# Mutating an antibody Fv against an ASCH domain-containing protein

The target, an ASCH domain-containing protein from Micrococcales: MTDSDPSTVHFHQKHHEAIISGEKVTTVRWNESVRVGDATFVFDDHPTAEPLAGTITAVHQYRLDTLTAEQARQPPETDMQLFGQQLRENYYPDMPDDAVVEVAELSIRPAR

The starting Fv (sequentially numbered, with H: and L: marking its heavy and light chains and target residues left unprefixed): VH: QVQLVQSGAEVKKPGSSVKVSCKASGGTFRKGTIHWVRQAPGQGLEWMGEIGLYSGLTDYNQRFKGRVTITADESTSTAYMELSSLRSEDTAVYYCARADLIFEFLLIIIWGQGTLVTVSS VL: DIVMTQTPLSLSVTPGQPASISCRSSQSLQYRYPSNILHWYLQKPGQSPQLLIYEASNRFSGVPDRFSGSGSGTDFTLKISRVEAEDVGVYYCMQDKRSPYTFGQGTKLEIK

The two are predicted to dock like this:
């Protein structure tokens, strides 16, 4: 049984360029229902960008306290302890130290 | 690692146009956003606009009322800002700056050295 | 447009003493609780601006821990616990929550 309706994934408007360019290929979420399949990427309050047809190609669950740069698709020298701290402080203040996060892989679907 | 090198100082007459270049080295040119920020003598920083290097999409501060045009040329790894209908109050140092993704945040981090444009009769 | 107002506009500090700079925005800079899209830059004499603090409170790489940022919503503060000679310059708060992106007027820090 599959859900054929595209999911909606929200981003701040600044992320539009990074996603379409392939600079941002993952999004790390906690306690948010992100599922594999077709998605609509919505760029909150973007003055001109329309919602973008995309795909969540994979969703991986990892312990935040052992999440590696490779698993998060971050540069190899990324301070992953700081990454996790800032994810908590800026987006998920109630996230426990032993949280399991979701790393969702992003892809753009061709237009037309 | 990424460096931004801007064109040299210019002296312009009122009513003319200026085009400042910003050449990037290091990193991948088609990733990121280039911003233009100016600073009049003894004054603060003023954001003029941006261009997405992959998309070519621009966003402009309406304060400039369509006098600003921002472009990029991938073949030369260079972004440009053109300001038309120059006035004496456009005398300023013009900076280019690049936004990059750090963790989950897009941040303006790398700045060019600045280009002084003097508008006088 | 979001207007950013800094106080004081000029600050003269004896080396080793603390400094505090206020930034107030005309609209909330909170994107999603508790995130605030507010940054602090330093422009040292004769140099281009450099990032100090991002997202209200996160020190950028290489920034000494005597710098700290705090605040939320419309009221933000940059503090230097012990001012050093190298801290001389003009400090700007900046928001990129909503276009056009805007800076505060700047606060000139001098050693007396």
């Amino acid at each position: 049984m599959t859900d054929s309706d595209p999911s909606t994934v929200h981003f701040h408007q600044k992320h539009h360029e990074a996603i379409i360019s392939g600079e941002k290929v993952t999004t790390v979420r906690w306690n948010e229902s992100v599922r594999v399949g077709d998605a609509t990427f919505v760029f909150d309050d973007h003055p001109t960008a329309e919602p973008l047809a995309g795909t969540i190609t994979a969703v991986h669950q990892y312990r935040l306290d052992t999440l590696t740069a490779e698993q998060a698709r971050q540069p190899p020298e990324t301070d992953m302890q700081l990454f996790g701290q800032q994810l908590r402080e800026n987006y998920y203040p109630d996230m426990p130290d032993d949280a399991v996060v979701e790393v969702a892989e992003l892809s753009i679907r061709p237009a037309r | 690692q990424v460096q931004l090198v801007q064109s040299g100082a210019e002296v312009k007459k009122p009513g003319s146009s200026v085009k400042v270049s910003c050449k990037a080295s290091g990193g991948t040119f088609r990733k990121g956003t280039i911003h233009w920020v100016r600073q009049a003598p003894g004054q603060g920083l003023e954001w003029m606009g941006e261009i997405g290097l992959y998309s070519g999409l621009t966003d402009y501060n309406q304060r400039f009322k369509g006098r600003v045009t921002i472009t990029a040329d991938e073949s030369t790894s260079t972004a440009y800002m053109e300001l038309s209908s120059l006035r004496s109050e456009d005398t300023a140092v013009y900076y280019c700056a690049r936004a990059d993704l750090i963790f989950e945040f897009l941040l303006i981090i790398i700045w060019g050295q600045g280009t002084l444009v003097t508008v006088s009769s | 447009d979001i207007v950013m107002t800094q106080t004081p506009l000029s600050l003269s500090v004896t080396p080793g003493q603390p400094a505090s700079i206020s930034c107030r925005s005309s609209q909330s800079l909170q994107y999603r609780y508790p995130s605030n899209i507010l940054h602090w830059y330093l422009q040292k004499p004769g140099q281009s601006p450099q990032l100090l603090i991002y997202e209200a409170s996160n020190r950028f790489s290489g920034v000494p821990d005597r710098f700290s940022g705090s605040g939320s919503g419309t009221d933000f503060t940059l503090k230097i616990s012990r001012v050093e000679a190298e801290d001389v310059g003009v400090y700007y708060c900046m928001q990129d929550k909503r276009s056009p992106y805007t800076f505060g007027q700047g606060t000139k820090l001098e050693i007396k």

Every structure and outcome here is a computational prediction, and none has been measured in an assay.

## 1. Aspartate at H:106

Aspartate in place of H:Leu106 leaves computed binding about level, and leucine stays. The backbone hydrogen bond from this CDR-H3 position to Lys14 survives, while packing against Lys14 and His15 disappears. Other contacts shift too, and a new hydrogen bond from L:Tyr101 to Gln13 may offset the loss.

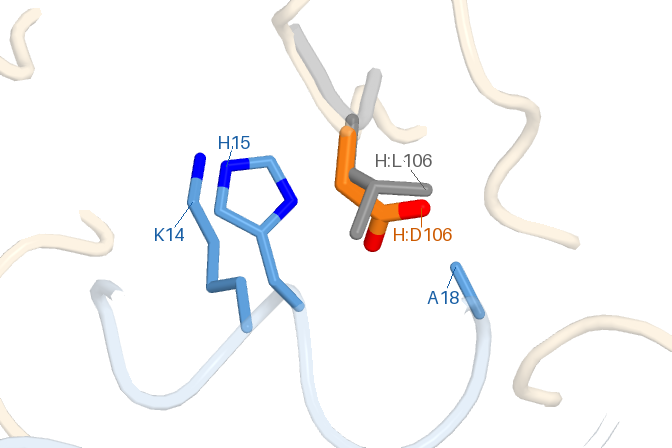
Aspartate (orange) in place of H:Leu106 (gray), with target residues Lys14, His15 and Ala18 (blue). Throughout, dashed lines are the polar contacts of just the one model drawn; the discussion ignores those that don't recur across predictions.

## 2. Isoleucine at H:106

Isoleucine in place of H:Leu106 outperforms the starting design in silico and becomes the parent. Both isomers lie against Lys14 and His15 and make the backbone bond to Lys14. The contacts do not explain the gain, though isoleucine's branch nearer the backbone may fit this helical surface better.

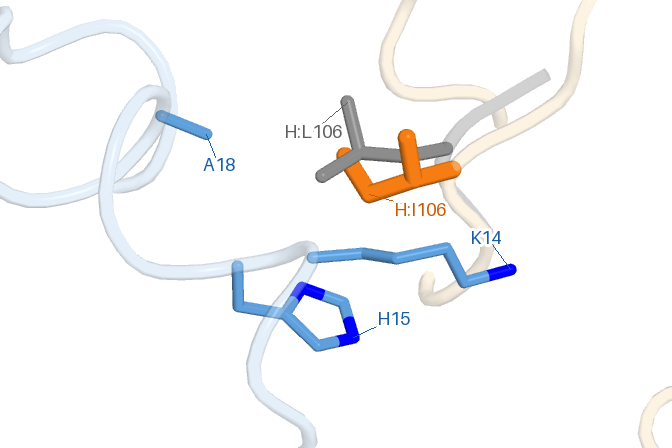
Isoleucine in place of H:Leu106, with Lys14, His15 and Ala18.

## 3. Asparagine at H:55

Asparagine in place of H:Ser55 is computed to be unfavorable and is dropped. This CDR-H2 serine hydrogen-bonds to Glu17 through both backbone and side chain, whereas asparagine only rests against Ile20. A short hydroxyl appears better placed to meet the carboxylate than a longer amide.

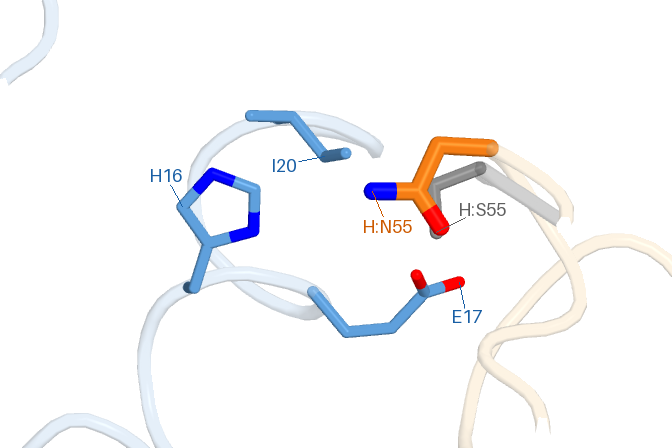
Asparagine in place of H:Ser55, with His16, Glu17 and Ile20.

## 4. Glutamine at H:100 and L:35

With glutamine in place of both H:Asp100 and L:Ser35, computed binding goes up, and both mutations are carried forward. The first removes a negative charge near Glu23, leaving a neutral amide that only grazes it. The second, in CDR-L1, adds a hydrogen bond to Tyr91, although this model lacks serine's backbone bond to Asn90. H:Glu104 also gains contact with Tyr91. Reduced repulsion and a better hold on Tyr91 are both plausible causes, and this variant cannot separate them.

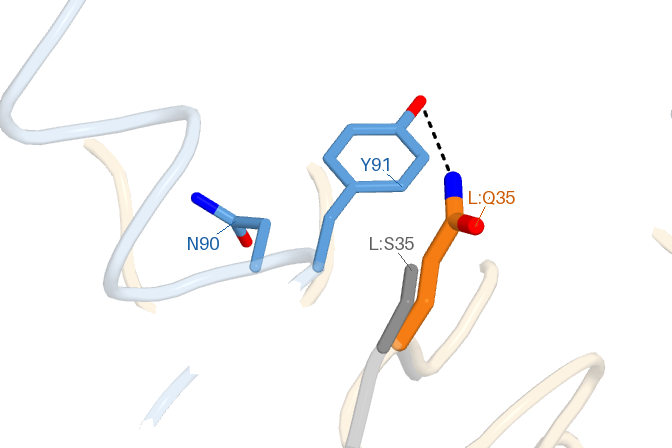
Glutamine in place of L:Ser35, with Asn90 and Tyr91.

## 5. Leucine at L:97

Leucine in place of L:Lys97 is computed to be neutral, so the parent stands. This CDR-L3 position loses its salt bridge to Asp45 but keeps its backbone hydrogen bond to His12, suggesting that this charge pair alone is dispensable.

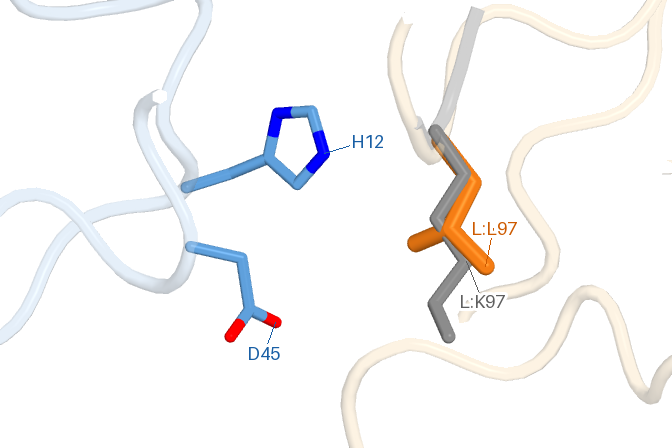
Leucine in place of L:Lys97, with His12 and Asp45.

## 6. Threonine at H:106, tryptophan at L:33

Threonine in place of H:Ile106, together with tryptophan in place of L:Tyr33, underperforms by a wide margin in silico. Neither is kept. Threonine branches like isoleucine but is polar, and it trades packing against His15 for a hydrogen bond. Tryptophan meets Pro93 as tyrosine does. Either lost nonpolar contact or the larger ring could be responsible.

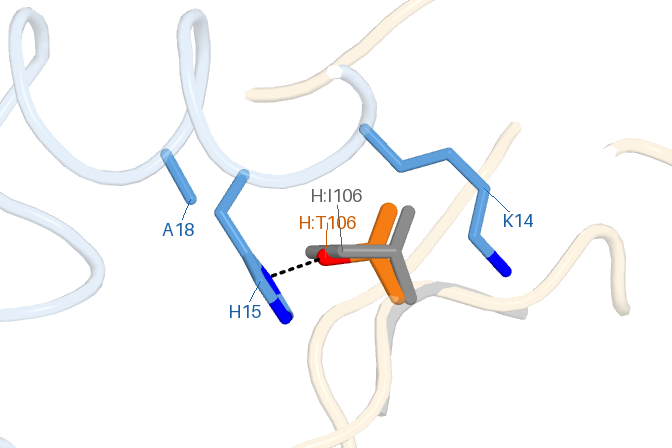
Threonine in place of H:Ile106, with Lys14, His15 and Ala18.

## 7. Histidine at H:106

Histidine in place of H:Ile106 sends computed binding sharply down, and isoleucine remains. The Lys14 contacts persist, but the one with His15 is gone. Aspartate loses that contact too without falling behind leucine, so the ring's shape or bulk probably adds to the cost.

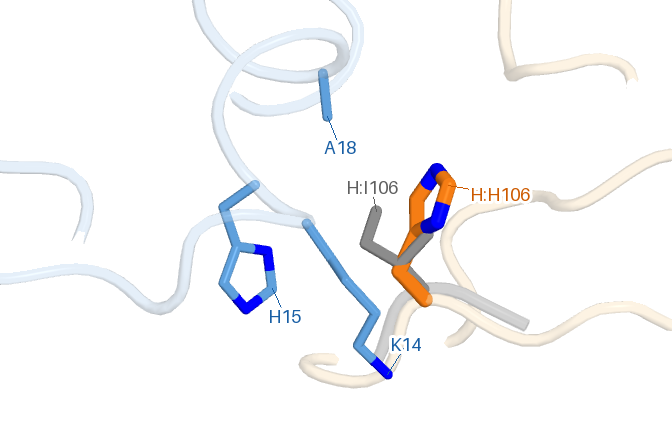
Histidine in place of H:Ile106, with Lys14, His15 and Ala18.

## 8. Proline at H:109

Proline in place of H:Ile109 is computed to be favorable and joins the parent. Neither residue touches the target consistently, and H:Thr33 loses contact with Glu17, so the interface offers no explanation. Proline restricts backbone rotation and might steady CDR-H3 from its base.

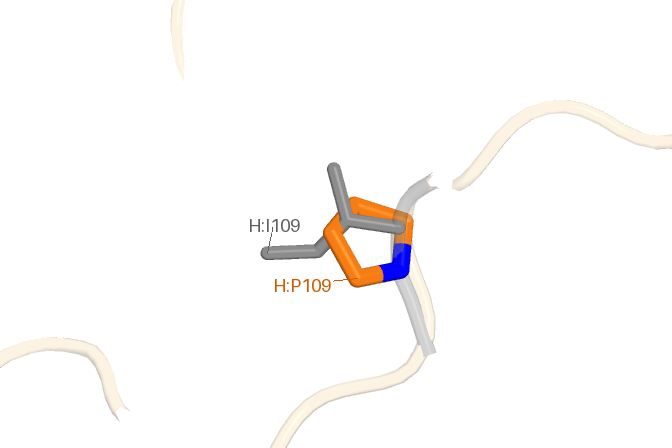
Proline in place of H:Ile109, with no target residue near enough to draw.

## 9. Lysine at H:30, asparagine at H:52

Lysine in place of H:Arg30 plus asparagine in place of H:Gly52 is computed to be strongly unfavorable, and the pair is discarded. Lysine gives up only a glancing contact with Ser21. Asparagine presses against Glu17, while H:Leu53, H:Tyr54 and H:Ser55 lose their backbone hydrogen bonds to it. A side chain at H:52 may crowd the carboxylate out of this cradle, although neither mutation is tested alone.

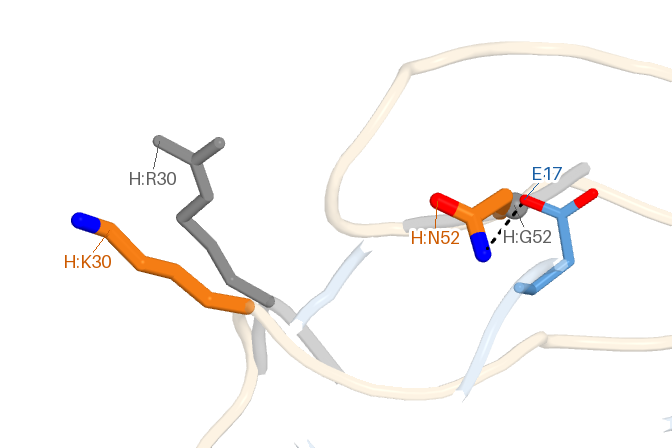
Asparagine in place of H:Gly52 and lysine in place of H:Arg30, with Glu17.

## 10. Isoleucine at L:31

With isoleucine in place of L:Tyr31, computed binding goes down, so tyrosine is retained. Tyrosine lies against His12 and Asp44 and hydrogen-bonds to Asp44 and the backbone of Phe11 and His12. Isoleucine keeps only the His12 packing, probably because it lacks the reach to span this strand surface.

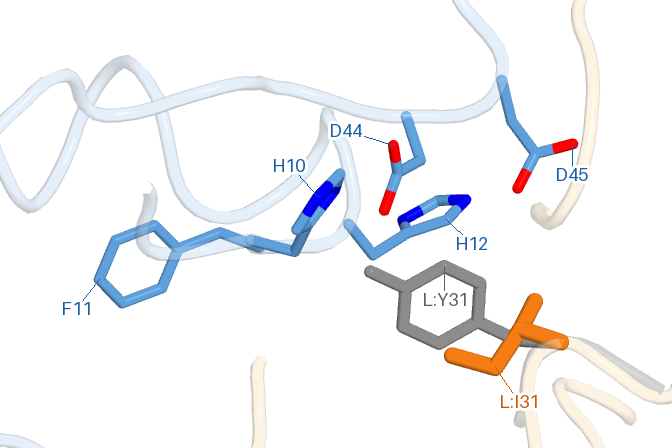
Isoleucine in place of L:Tyr31, with Phe11, His12 and Asp44.

## 11. Phenylalanine at H:101

Phenylalanine in place of H:Leu101 underperforms the parent in silico and is set aside. The ring reaches Ala18 as well as Glu23 and Lys24, but the backbone hydrogen bond to Glu23 breaks. Nearby, H:Phe103 leaves Thr78, Leu82 and Gln86 for Val28 and Leu67. The added bulk seems to reposition CDR-H3.

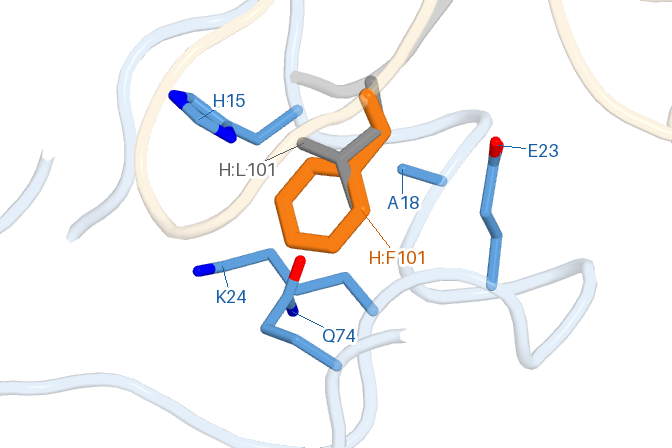
Phenylalanine in place of H:Leu101, with Ala18, Glu23 and Lys24.

## 12. Aspartate at H:104, leucine at L:101

Aspartate in place of H:Glu104 and leucine in place of L:Tyr101 together lower computed binding, leaving the parent unchanged. The shorter acid keeps the Lys24 salt bridge and adds a hydrogen bond to Tyr91, but no longer reaches Phe83. Leucine has no hydroxyl and loses the bond to Gln13. Either loss could matter.

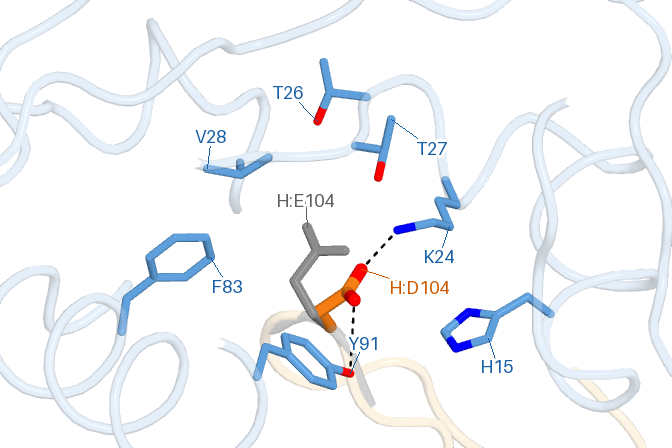
Aspartate in place of H:Glu104, with Lys24, Phe83 and Tyr91.

## 13. Leucine at L:97, tyrosine at L:98

Leucine in place of L:Lys97, combined with tyrosine in place of L:Arg98, is computed to be unfavorable and is not adopted. Both parent residues form salt bridges with Asp45, whereas the variant offers it only an uncharged ring. Since the lysine mutation alone is neutral in an earlier parent, the likely cost is losing arginine, or leaving Asp45 with no positive partner.

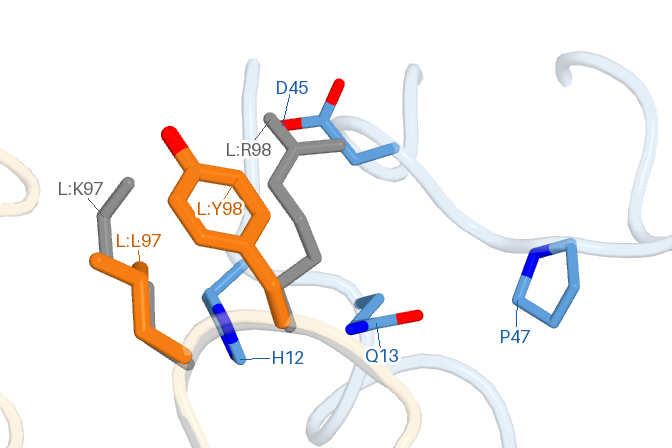
Leucine in place of L:Lys97 and tyrosine in place of L:Arg98, with His12, Gln13 and Asp45.

## 14. Leucine at H:106 and L:97

The variant with leucine in place of both H:Ile106 and L:Lys97 underperforms in silico and goes no further. H:106 keeps the same partners, while L:97 loses its hold on Asp45. Read alongside variants 2 and 5, this points to the reversal at H:106, though the parent has changed since those comparisons.

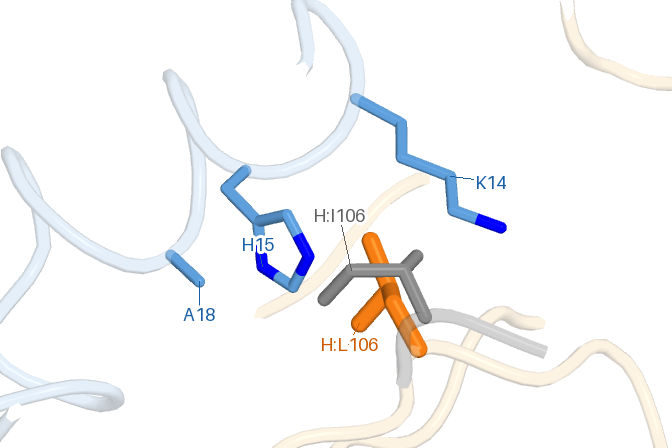
Leucine in place of H:Ile106, with Lys14, His15 and Ala18.

## 15. Phenylalanine at L:31, asparagine at L:35

Phenylalanine in place of L:Tyr31 with asparagine in place of L:Gln35 roughly matches the parent in silico and does not replace it. Both positions lose their side-chain hydrogen bonds, but phenylalanine covers Phe11, His12 and Asp44, and asparagine still meets Asn90 and Tyr91. Comparison with variant 10 suggests that the ring at L:31 matters more than its hydroxyl, although a new salt bridge from L:Glu55 to Lys14 may hide a cost.

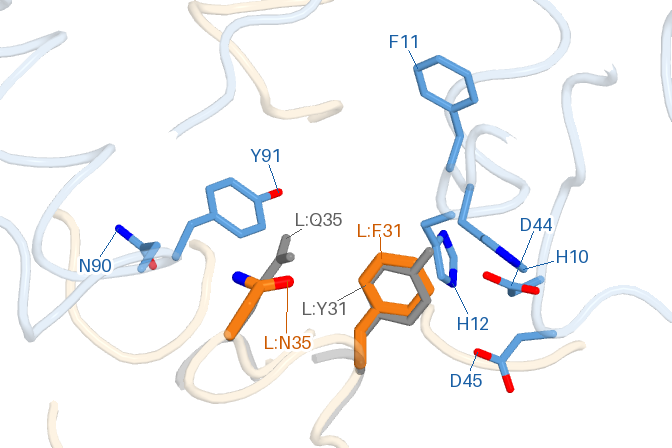
Phenylalanine in place of L:Tyr31 and asparagine in place of L:Gln35, with Phe11, His12, Asp44, Asn90 and Tyr91.

## 16. Glutamate at L:37

Glutamate in place of L:Ile37 brings computed binding down and is not retained. It still touches His12 and gains a salt bridge to Lys14, as does L:Glu55. However, hydrogen bonds from the H:Ile106 backbone to Lys14 and from L:Tyr101 to Gln13 disappear. Lys14 already pairs with L:Asp96, so another acid may disturb the existing arrangement.

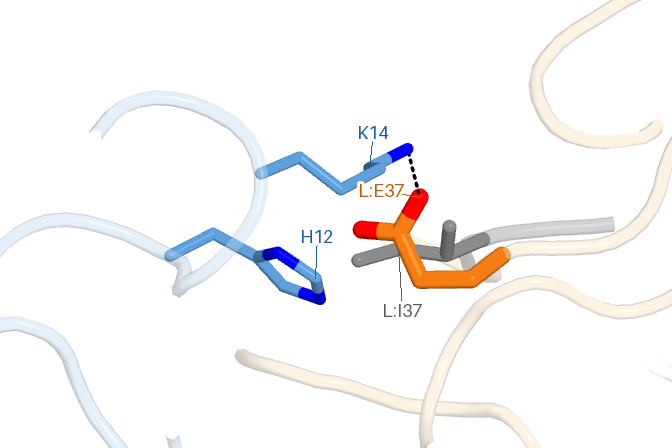
Glutamate in place of L:Ile37, with His12 and Lys14.

## 17. Arginine at L:34, proline at L:58

Arginine in place of L:Pro34 and proline in place of L:Asn58 leave computed binding essentially unchanged, and the parent is kept. Arginine touches Tyr91 and Pro93 but loses Asn90, while the new CDR-L2 proline replaces a hydrogen bond to Asn90 with packing. H:Phe103 shifts much as in variant 11, so that shift need not bring a net penalty.

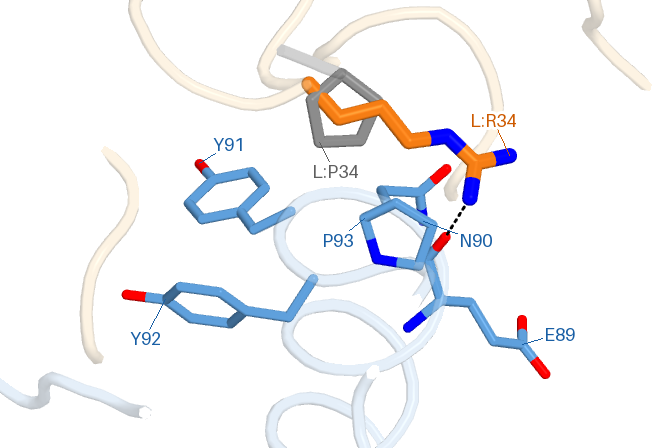
Arginine in place of L:Pro34, with Asn90, Tyr91 and Pro93.

## What the predictions favor

The best design is variant 8: VH: QVQLVQSGAEVKKPGSSVKVSCKASGGTFRKGTIHWVRQAPGQGLEWMGEIGLYSGLTDYNQRFKGRVTITADESTSTAYMELSSLRSEDTAVYYCARAQLIFEFILIPIWGQGTLVTVSS VL: DIVMTQTPLSLSVTPGQPASISCRSSQSLQYRYPQNILHWYLQKPGQSPQLLIYEASNRFSGVPDRFSGSGSGTDFTLKISRVEAEDVGVYYCMQDKRSPYTFGQGTKLEIK

It carries H:Gln100, H:Ile106, H:Pro109 and L:Gln35, far outperforms the starting design in silico, and has a confidently predicted interface.

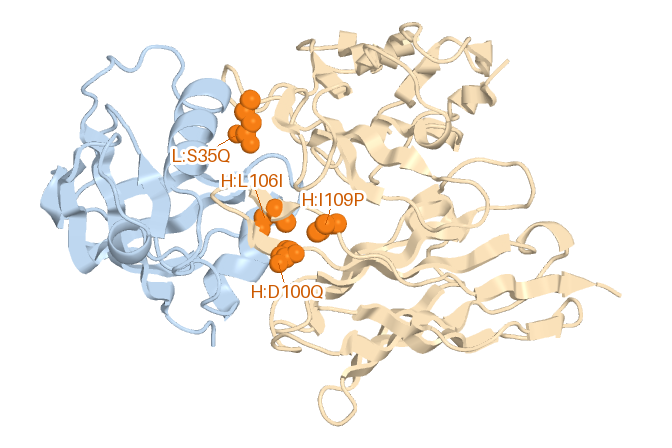
The final complex, with the target pale blue, the binder pale orange and the mutated side chains as orange spheres.

In CDR-H3, the predictions favor isoleucine at H:106 against Lys14 and His15, leucine at H:101 beside Glu23, and proline at H:109. CDR-H2 cradles Glu17, favoring serine at H:55 and probably glycine at H:52. Paired mutations give more tentative support to a neutral H:100, glutamine at L:35 against Tyr91, and an acid at H:104 long enough to reach both Lys24 and Phe83. H:Phe103 and H:Phe105 cover the helix around Gln86, though alternatives are untested.

On the light chain, the predictions favor an aromatic ring at L:31 over His12 and Asp44, and a positive charge in CDR-L3 facing Asp45. They argue against crowding Glu17, placing histidine at H:106 or phenylalanine at H:101, and adding an acid at L:37, where a new salt bridge comes at the expense of existing hydrogen bonds.